Side-chain changes in a minibinder against a bacterial Roadblock/LAMTOR2 domain-containing protein

An asparagine near the end of the first helix marks the site on this bacterial Roadblock/LAMTOR2 domain-containing protein, where helices 1 and 4 of an 87-residue minibinder converge. All structures and binding effects described here are computed, and none is measured.

Target sequence: MNVAKLNAAVEGLKTNLGECLLSTAIAMNIDGQSIAGFNANAKFAALIVKVINIINDAAKISGLPQIGRYATFDLQNDRVLVVLPLGEYIWGILLDSTKTQMGLLLNIEIPAAIDAFADAIS

Starting binder sequence: GFSDLIRALFRNMRKYLKAALERAKASGGEPSEEELIRYALKAALEELRGGEASDEEAERAFQEFKREDPEVYEYFRKIVRRFLAAQ

Modelled complex:
Amino acid sequence: MNVAKLNAAVEGLKTNLGECLLSTAIAMNIDGQSIAGFNANAKFAALIVKVINIINDAAKISGLPQIGRYATFDLQNDRVLVVLPLGEYIWGILLDSTKTQMGLLLNIEIPAAIDAFADAIS
Amino acid sequence: GFSDLIRALFRNMRKYLKAALERAKASGGEPSEEELIRYALKAALEELRGGEASDEEAERAFQEFKREDPEVYEYFRKIVRRFLAAQ
């Protein structure tokens, strides 16, 4: 794990998304401890870990596949939450949907974030 | 390929924009949005290939970007505008 590259990945996301980005955190899957982020508290970090694990547990019981590259949640009050299961880590990204073009987000920004994370752990 | 260049650009956007701004200031005068875009594309191309790129190659990439992916180009242009305003 390269901490400098991890922080650079978060800073890159902030640059690309600007005011669209409300909060983000990279948390350890095991205990929800945040290791990098922007405008996020411990509750947010715990939330993204809990959401992924609850869904994956339910999927397992139901015979469904685990979450792949990301999960996207359309939330009330013009919010979108994207959660990236990245092995030992979970990356949560909370966005203002009125400032988000979903096609650009999912096809450009999310792949760029995943690539930056992979570079940081390599 | 072109997709790889765009992915590289967005992966390291802030780094390329900072480098582009430094380069533009060294040339004198106030940089335009398009000048920064050209320099940022040049930097991304150089990183992708692992070697220097010419201004002509950057210009070709710039024109291809505008022509082939105008929606993504405009999105990138908004990022550049925001970056300049913050400087």

That asparagine is target Asn16. In the starting model, binder Phe10, Tyr75 and Arg82 hydrogen-bond with it through backbone atoms, while Met13 and Ile79 rest against it. The site extends onto another target helix, which presents nonpolar Leu104 and Ile108 and acidic Glu109 and Asp115. Each variant is made from, and compared with, the template, meaning the best design so far. All changes are in the binder.

For the F10H/R14T/R82F variant, predicted affinity declines sharply. In the template, Phe10 and Arg14 of helix 1 lie against target Ile108 and Thr15, respectively, and Arg82 of helix 4 hydrogen-bonds to the backbone of target Thr15 and Asn16. The variant cannot be placed reliably on the target. A more polar ring at 10, a shorter chain at 14 and lost hydrogen-bond donors at 82 could each contribute.

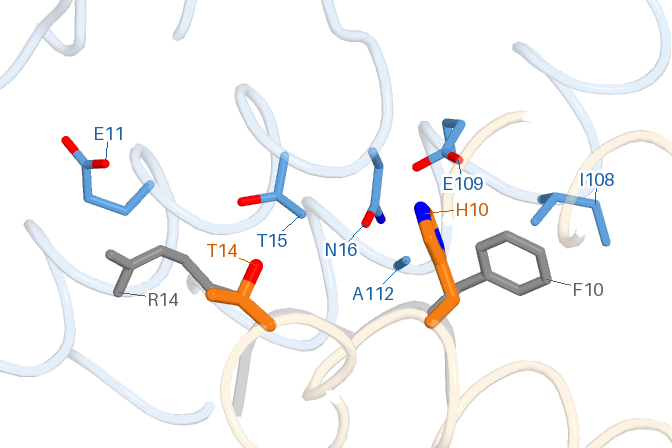
F10H and R14T are laid onto the template's pose, with old side chains gray, new ones orange and target residues, including Thr15, Asn16 and Ile108, blue. The close-ups each come from a single predicted structure, whose polar contacts are dashed; only those that persist from model to model count as bonds in the text.

R7E is likely a major setback. Arg7, on helix 1, forms a salt bridge with target Asp115, although it also sits near the positive target Arg69. With glutamate there, no dependable binding mode emerges. The reversal presumably turns attraction to Asp115 into repulsion, outweighing any relief near Arg69.

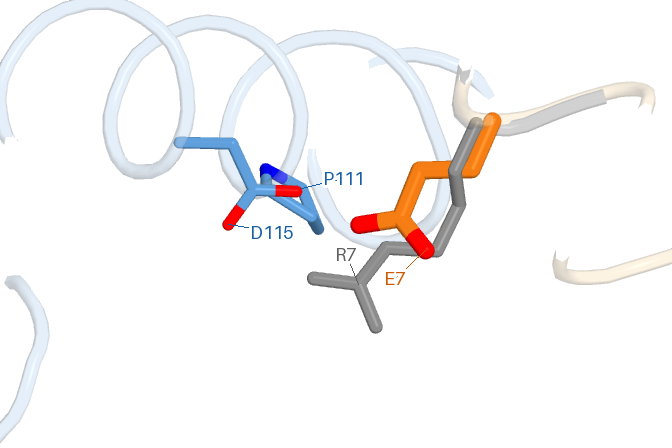
R7E is laid onto the template's pose beside target Pro111 and Asp115.

Versus the template, Q63E/Y75H is predicted to be the weaker binder. Gln63, on helix 3, has no lasting contact, whereas Tyr75, on helix 4, packs against target Leu104 and Glu109 and hydrogen-bonds to Glu109 and the Asn16 backbone. The variant's placement is uncertain. A shorter histidine may not span those partners, but its effect cannot be separated from that of the new charge at 63.

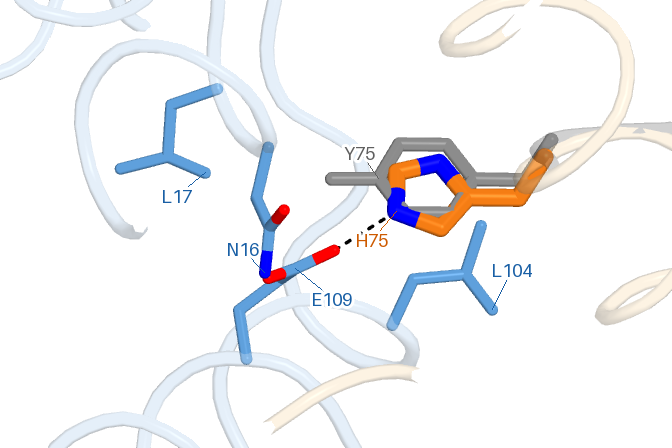
Y75H is shown with target Asn16, Leu17, Leu104 and Glu109.

The changes considered next are F10N/E71K/K78S/I79T, and modelled binding worsens greatly. On helix 4, Glu71 and Lys78 only graze target Gln101, while Ile79 rests on target Asn16. Small polar groups replace both Ile79 and Phe10, and the variant finds no convincing position. Loss of nonpolar packing is a plausible cause, though no change is isolated.

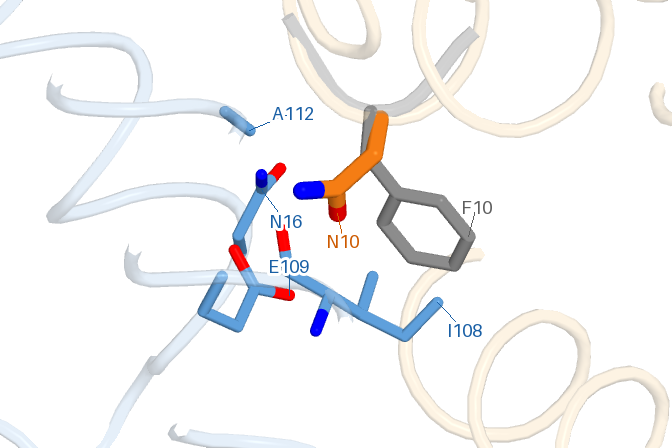
F10N is superimposed on the template's pose near target Asn16, Ile108, Glu109 and Ala112.

For I6Q/F10T/M13L, computed affinity falls steeply. All three positions are on helix 1: Ile6 makes no persistent contact, Phe10 covers target Ile108, and Met13 leans on target Asn16. The resulting complex is too uncertain to supply new contacts. Threonine probably cannot fill the space of a phenyl ring, although the other changes may share the cost.

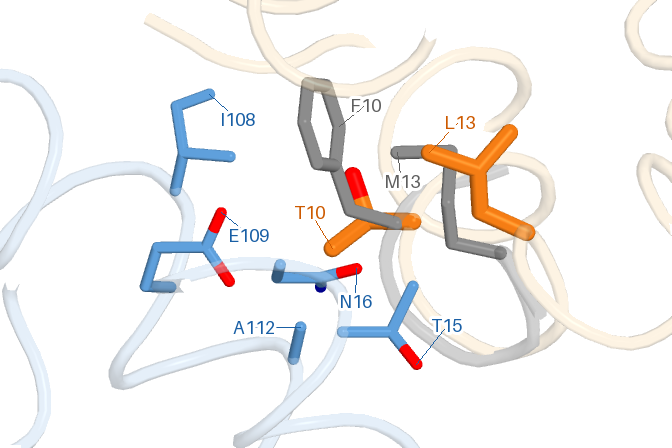
F10T and M13L are laid onto the template's pose near target Thr15, Asn16 and Ile108.

F65L/D69E is likely a large improvement, and it becomes the template. Neither position 65, on helix 3, nor position 69, in the following loop, holds a contact with the target before or after. Elsewhere, binder Arg11 gains a salt bridge with target Asp119, and binder Arg14 gains packing against target Glu11. The pair may adjust how the binder's helices sit together, but local contacts do not explain the gain.

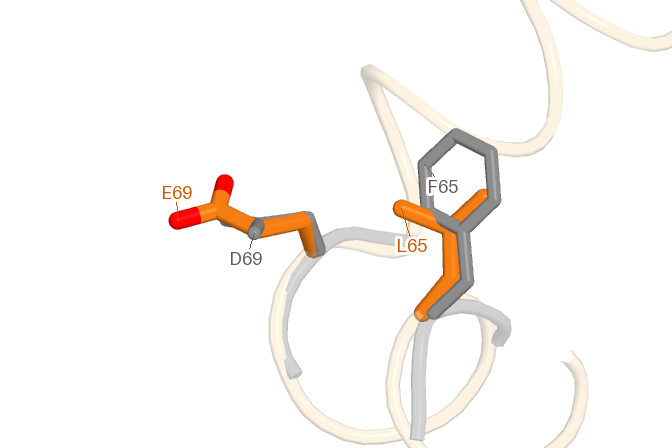
F65L and D69E are shown, with no target residue near enough to draw.

Against this template, M13L is predicted to be the stronger binder, and it is carried forward. Methionine at this helix 1 position packs against target Asn16, which leucine only brushes, while neighbouring binder Arg14 now also reaches target Gly12. Leucine is shorter, less flexible and well suited to helices, so it may let this stretch settle more favourably.

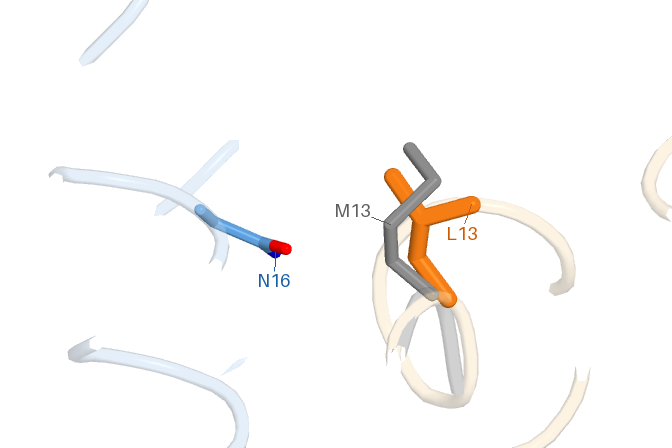
M13L is shown beside target Asn16.

With R7V/F10T/R14L as the changes in question, predicted binding worsens markedly. In the template, Arg7 pairs with target Asp115, Phe10 covers target Ile108, and Arg14 lies along target Glu11, Gly12 and Thr15, hydrogen-bonding to the last. The variant has no well-defined placement. Its shorter, uncharged side chains probably strip helix 1 of both polar bonds and packing.

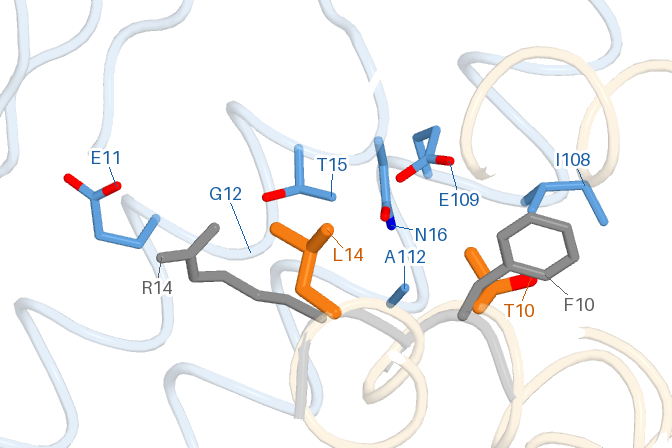
F10T and R14L are laid onto the template's pose near target Glu11, Gly12, Thr15, Asn16 and Ile108.

For the R11N variant, expected affinity drops substantially. Arg11 extends from helix 1 across target Asp115 and Ala116, and with asparagine the binder is no longer reliably positioned. This single change suggests that the acidic end of the site favours a long, positive side chain, even when the modelled contact is packing rather than a salt bridge.

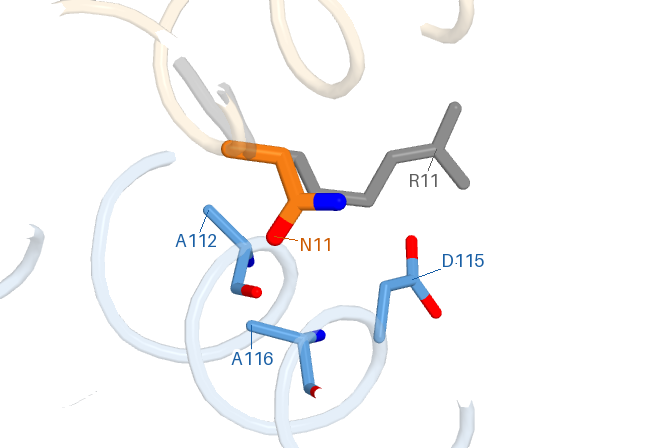
R11N is shown with target Ala112, Asp115 and Ala116.

R7K/E71K is likely a setback. The salt bridge from Arg7 to target Asp115 disappears, as does the glancing contact of Glu71 with target Gln101 and Leu104, and neither lysine finds a stable partner. Arginine's broad guanidinium group may pair with the carboxylate better than a lysine amine can, though the charge reversal at 71 could also matter.

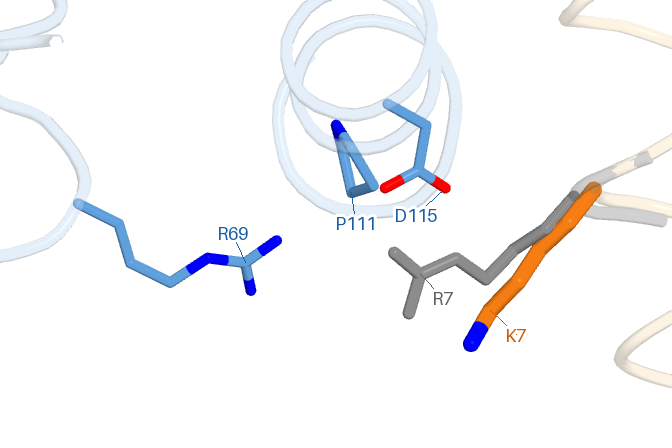
R7K is shown with target Arg69, Pro111 and Asp115.

Versus the template, A43L is predicted to bind about equally well, and it is not kept. Position 43 lies on helix 2, and neither alanine nor leucine engages the target. The added bulk seems to be tolerated without offering the interface anything.

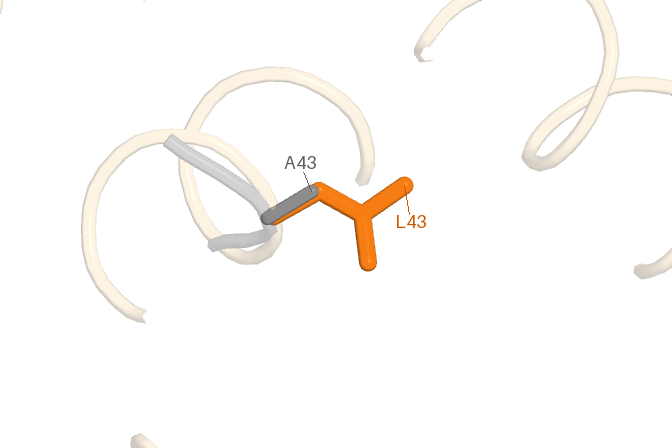
A43L is shown, with no target residue within drawing range.

The changes examined here are N12D/L45I/E52G/Y75H: computed binding improves, and all four enter the template. Positions 12 (helix 1), 45 (helix 2) and 52 (a loop) have no consistent target contact in either design. His75 keeps tyrosine's packing on target Leu104 and Glu109 and its hydrogen bond to Glu109, but loses the bond to the Asn16 backbone. Binder Val72 recovers the contact with target Ile108 seen at the start. Histidine thus seems adequate as a ring that donates a hydrogen bond. Because Y75H also occurs in an earlier, poorer variant, the gain may depend on its companions or on the altered template.

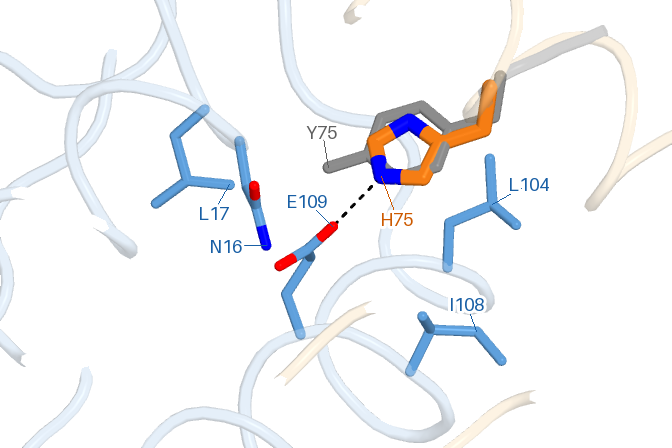
Y75H is shown with target Asn16, Leu17, Leu104, Ile108 and Glu109.

For F10V/E71W/I79L, predicted affinity declines severely. In the template, Phe10 meets target Asn16 and Ile108, Glu71 skims target Leu104, and Ile79 packs against target Thr15 and Asn16. No trustworthy arrangement is found for the variant. Nonpolar character alone may be insufficient at 10, although the bulky tryptophan or the different branching at 79 could also disturb the fit.

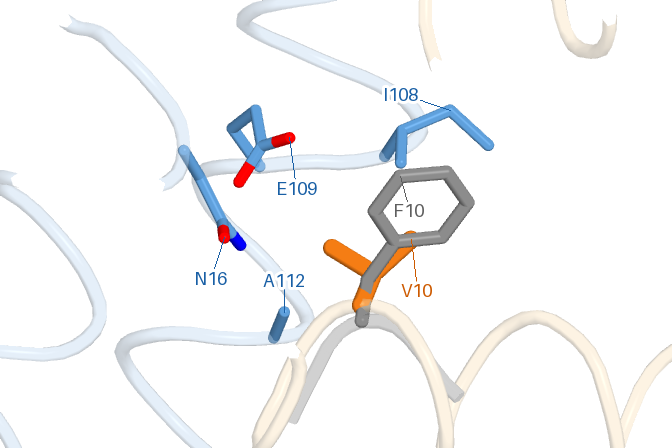
F10V is laid onto the template's pose near target Asn16, Ile108, Glu109 and Ala112.

F10R/R11H/I79M is likely a large step backward. It replaces the ring on target Ile108, the arginine across target Asp115 and Ala116, and the branched side chain on target Thr15 and Asn16, leaving the binder's position unresolved. A charge probably suits the nonpolar patch poorly, and histidine at 11, like asparagine before it, lacks arginine's reach and dependable charge.

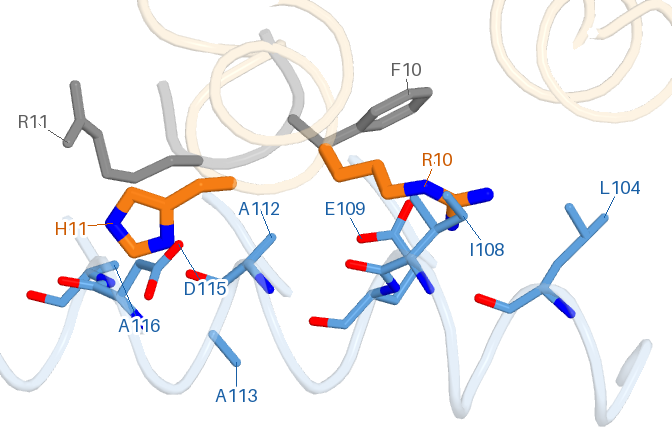
F10R and R11H are superimposed on the template's pose near target Ile108, Glu109, Ala112, Asp115 and Ala116.

Compared with the template, L13Y is expected to be a much weaker binder. Leu13 makes only slight contact with target Asn16, and the tyrosine variant cannot be seated with confidence. Since leucine also outperforms methionine, this position may have room for only a compact side chain, with a large ring crowding the target or the binder's own core.

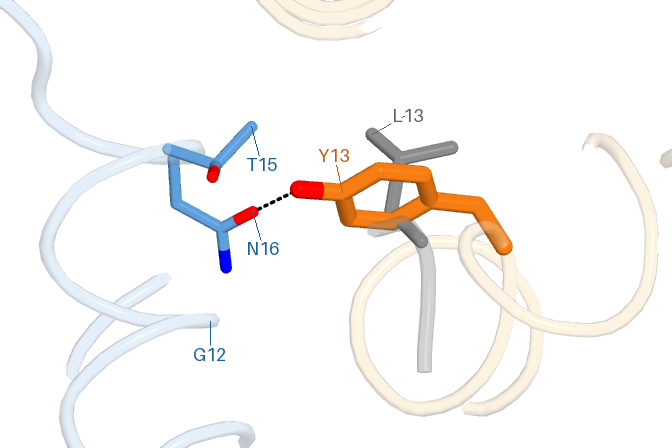
L13Y is shown with target Gly12, Thr15 and Asn16.

When the changes are A8R/A19E/E47D, modelled binding improves, and all three are kept. Positions 8 and 19, on helix 1, and 47, on helix 2, lack sustained target contacts before and after, but binder Arg11 now also packs against target Asp119. Extra positive charge at 8 might complement that acidic region from a distance, although the contacts do not identify the responsible change.

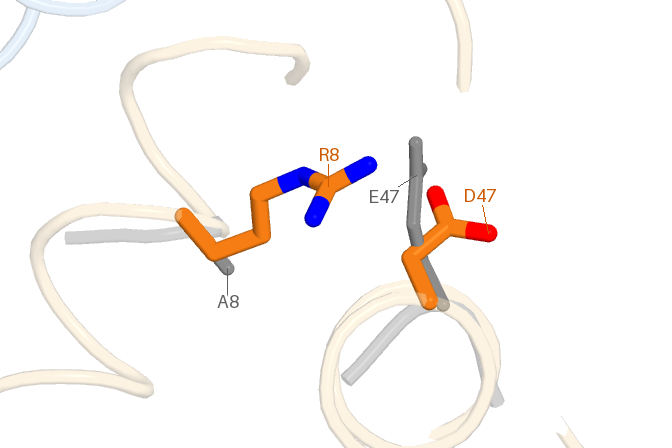
A8R and E47D are shown, with no target residue close enough to include.

This variant is the best design overall, with a confidently modelled interface and predicted binding far better than that of the starting design. It carries A8R/N12D/M13L/A19E/L45I/E47D/E52G/F65L/D69E/Y75H.

Final binder sequence: GFSDLIRRLFRDLRKYLKEALERAKASGGEPSEEELIRYALKAAIEDLRGGGASDEEAERAFQELKREEPEVYEHFRKIVRRFLAAQ

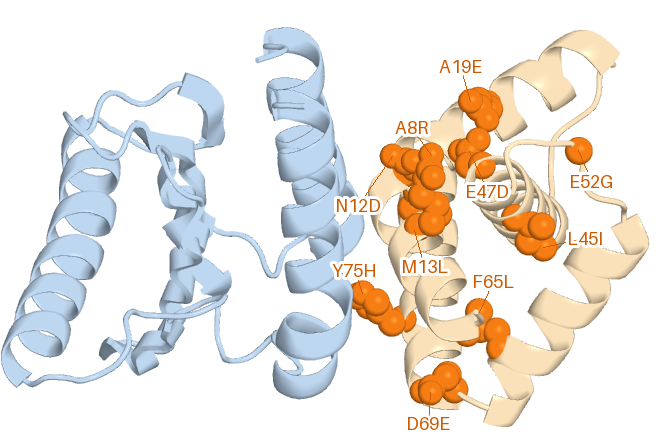
The final complex is shown with the target pale blue, the binder pale orange and the side chains that differ from the start as orange spheres.

The predictions favour a binder whose helix 1 presents a phenylalanine among arginines. Arg7 pairs with target Asp115, Arg11 lies across target Asp115, Ala116 and Asp119, and Arg14 follows target Glu11, Gly12 and Thr15. Single changes support the arginines at 7 and 11. Phe10 joins target Asn16 to Ile108, and every variant lacking it fares far worse, though always with other changes present. Position 13 does best with a compact leucine.

On helix 4, the favoured design places nonpolar Val72 on target Ile108 and Ile79 on target Thr15 and Asn16. A hydrogen-bonding ring at 75, histidine or tyrosine, meets target Leu104 and Glu109, and Arg82 bonds to the backbone of target Thr15 and Asn16. These preferences, like that for Arg14, rest on modelled contacts rather than isolated changes.

The predictions argue against an acid at 7, a shorter side chain at 11, a large ring at 13, and small, polar or charged replacements at 10, and they give no support to lysine as a substitute for Arg7. With the interface preserved, positions away from it are worth varying, since the largest predicted gain comes from changes with no steady contact of their own.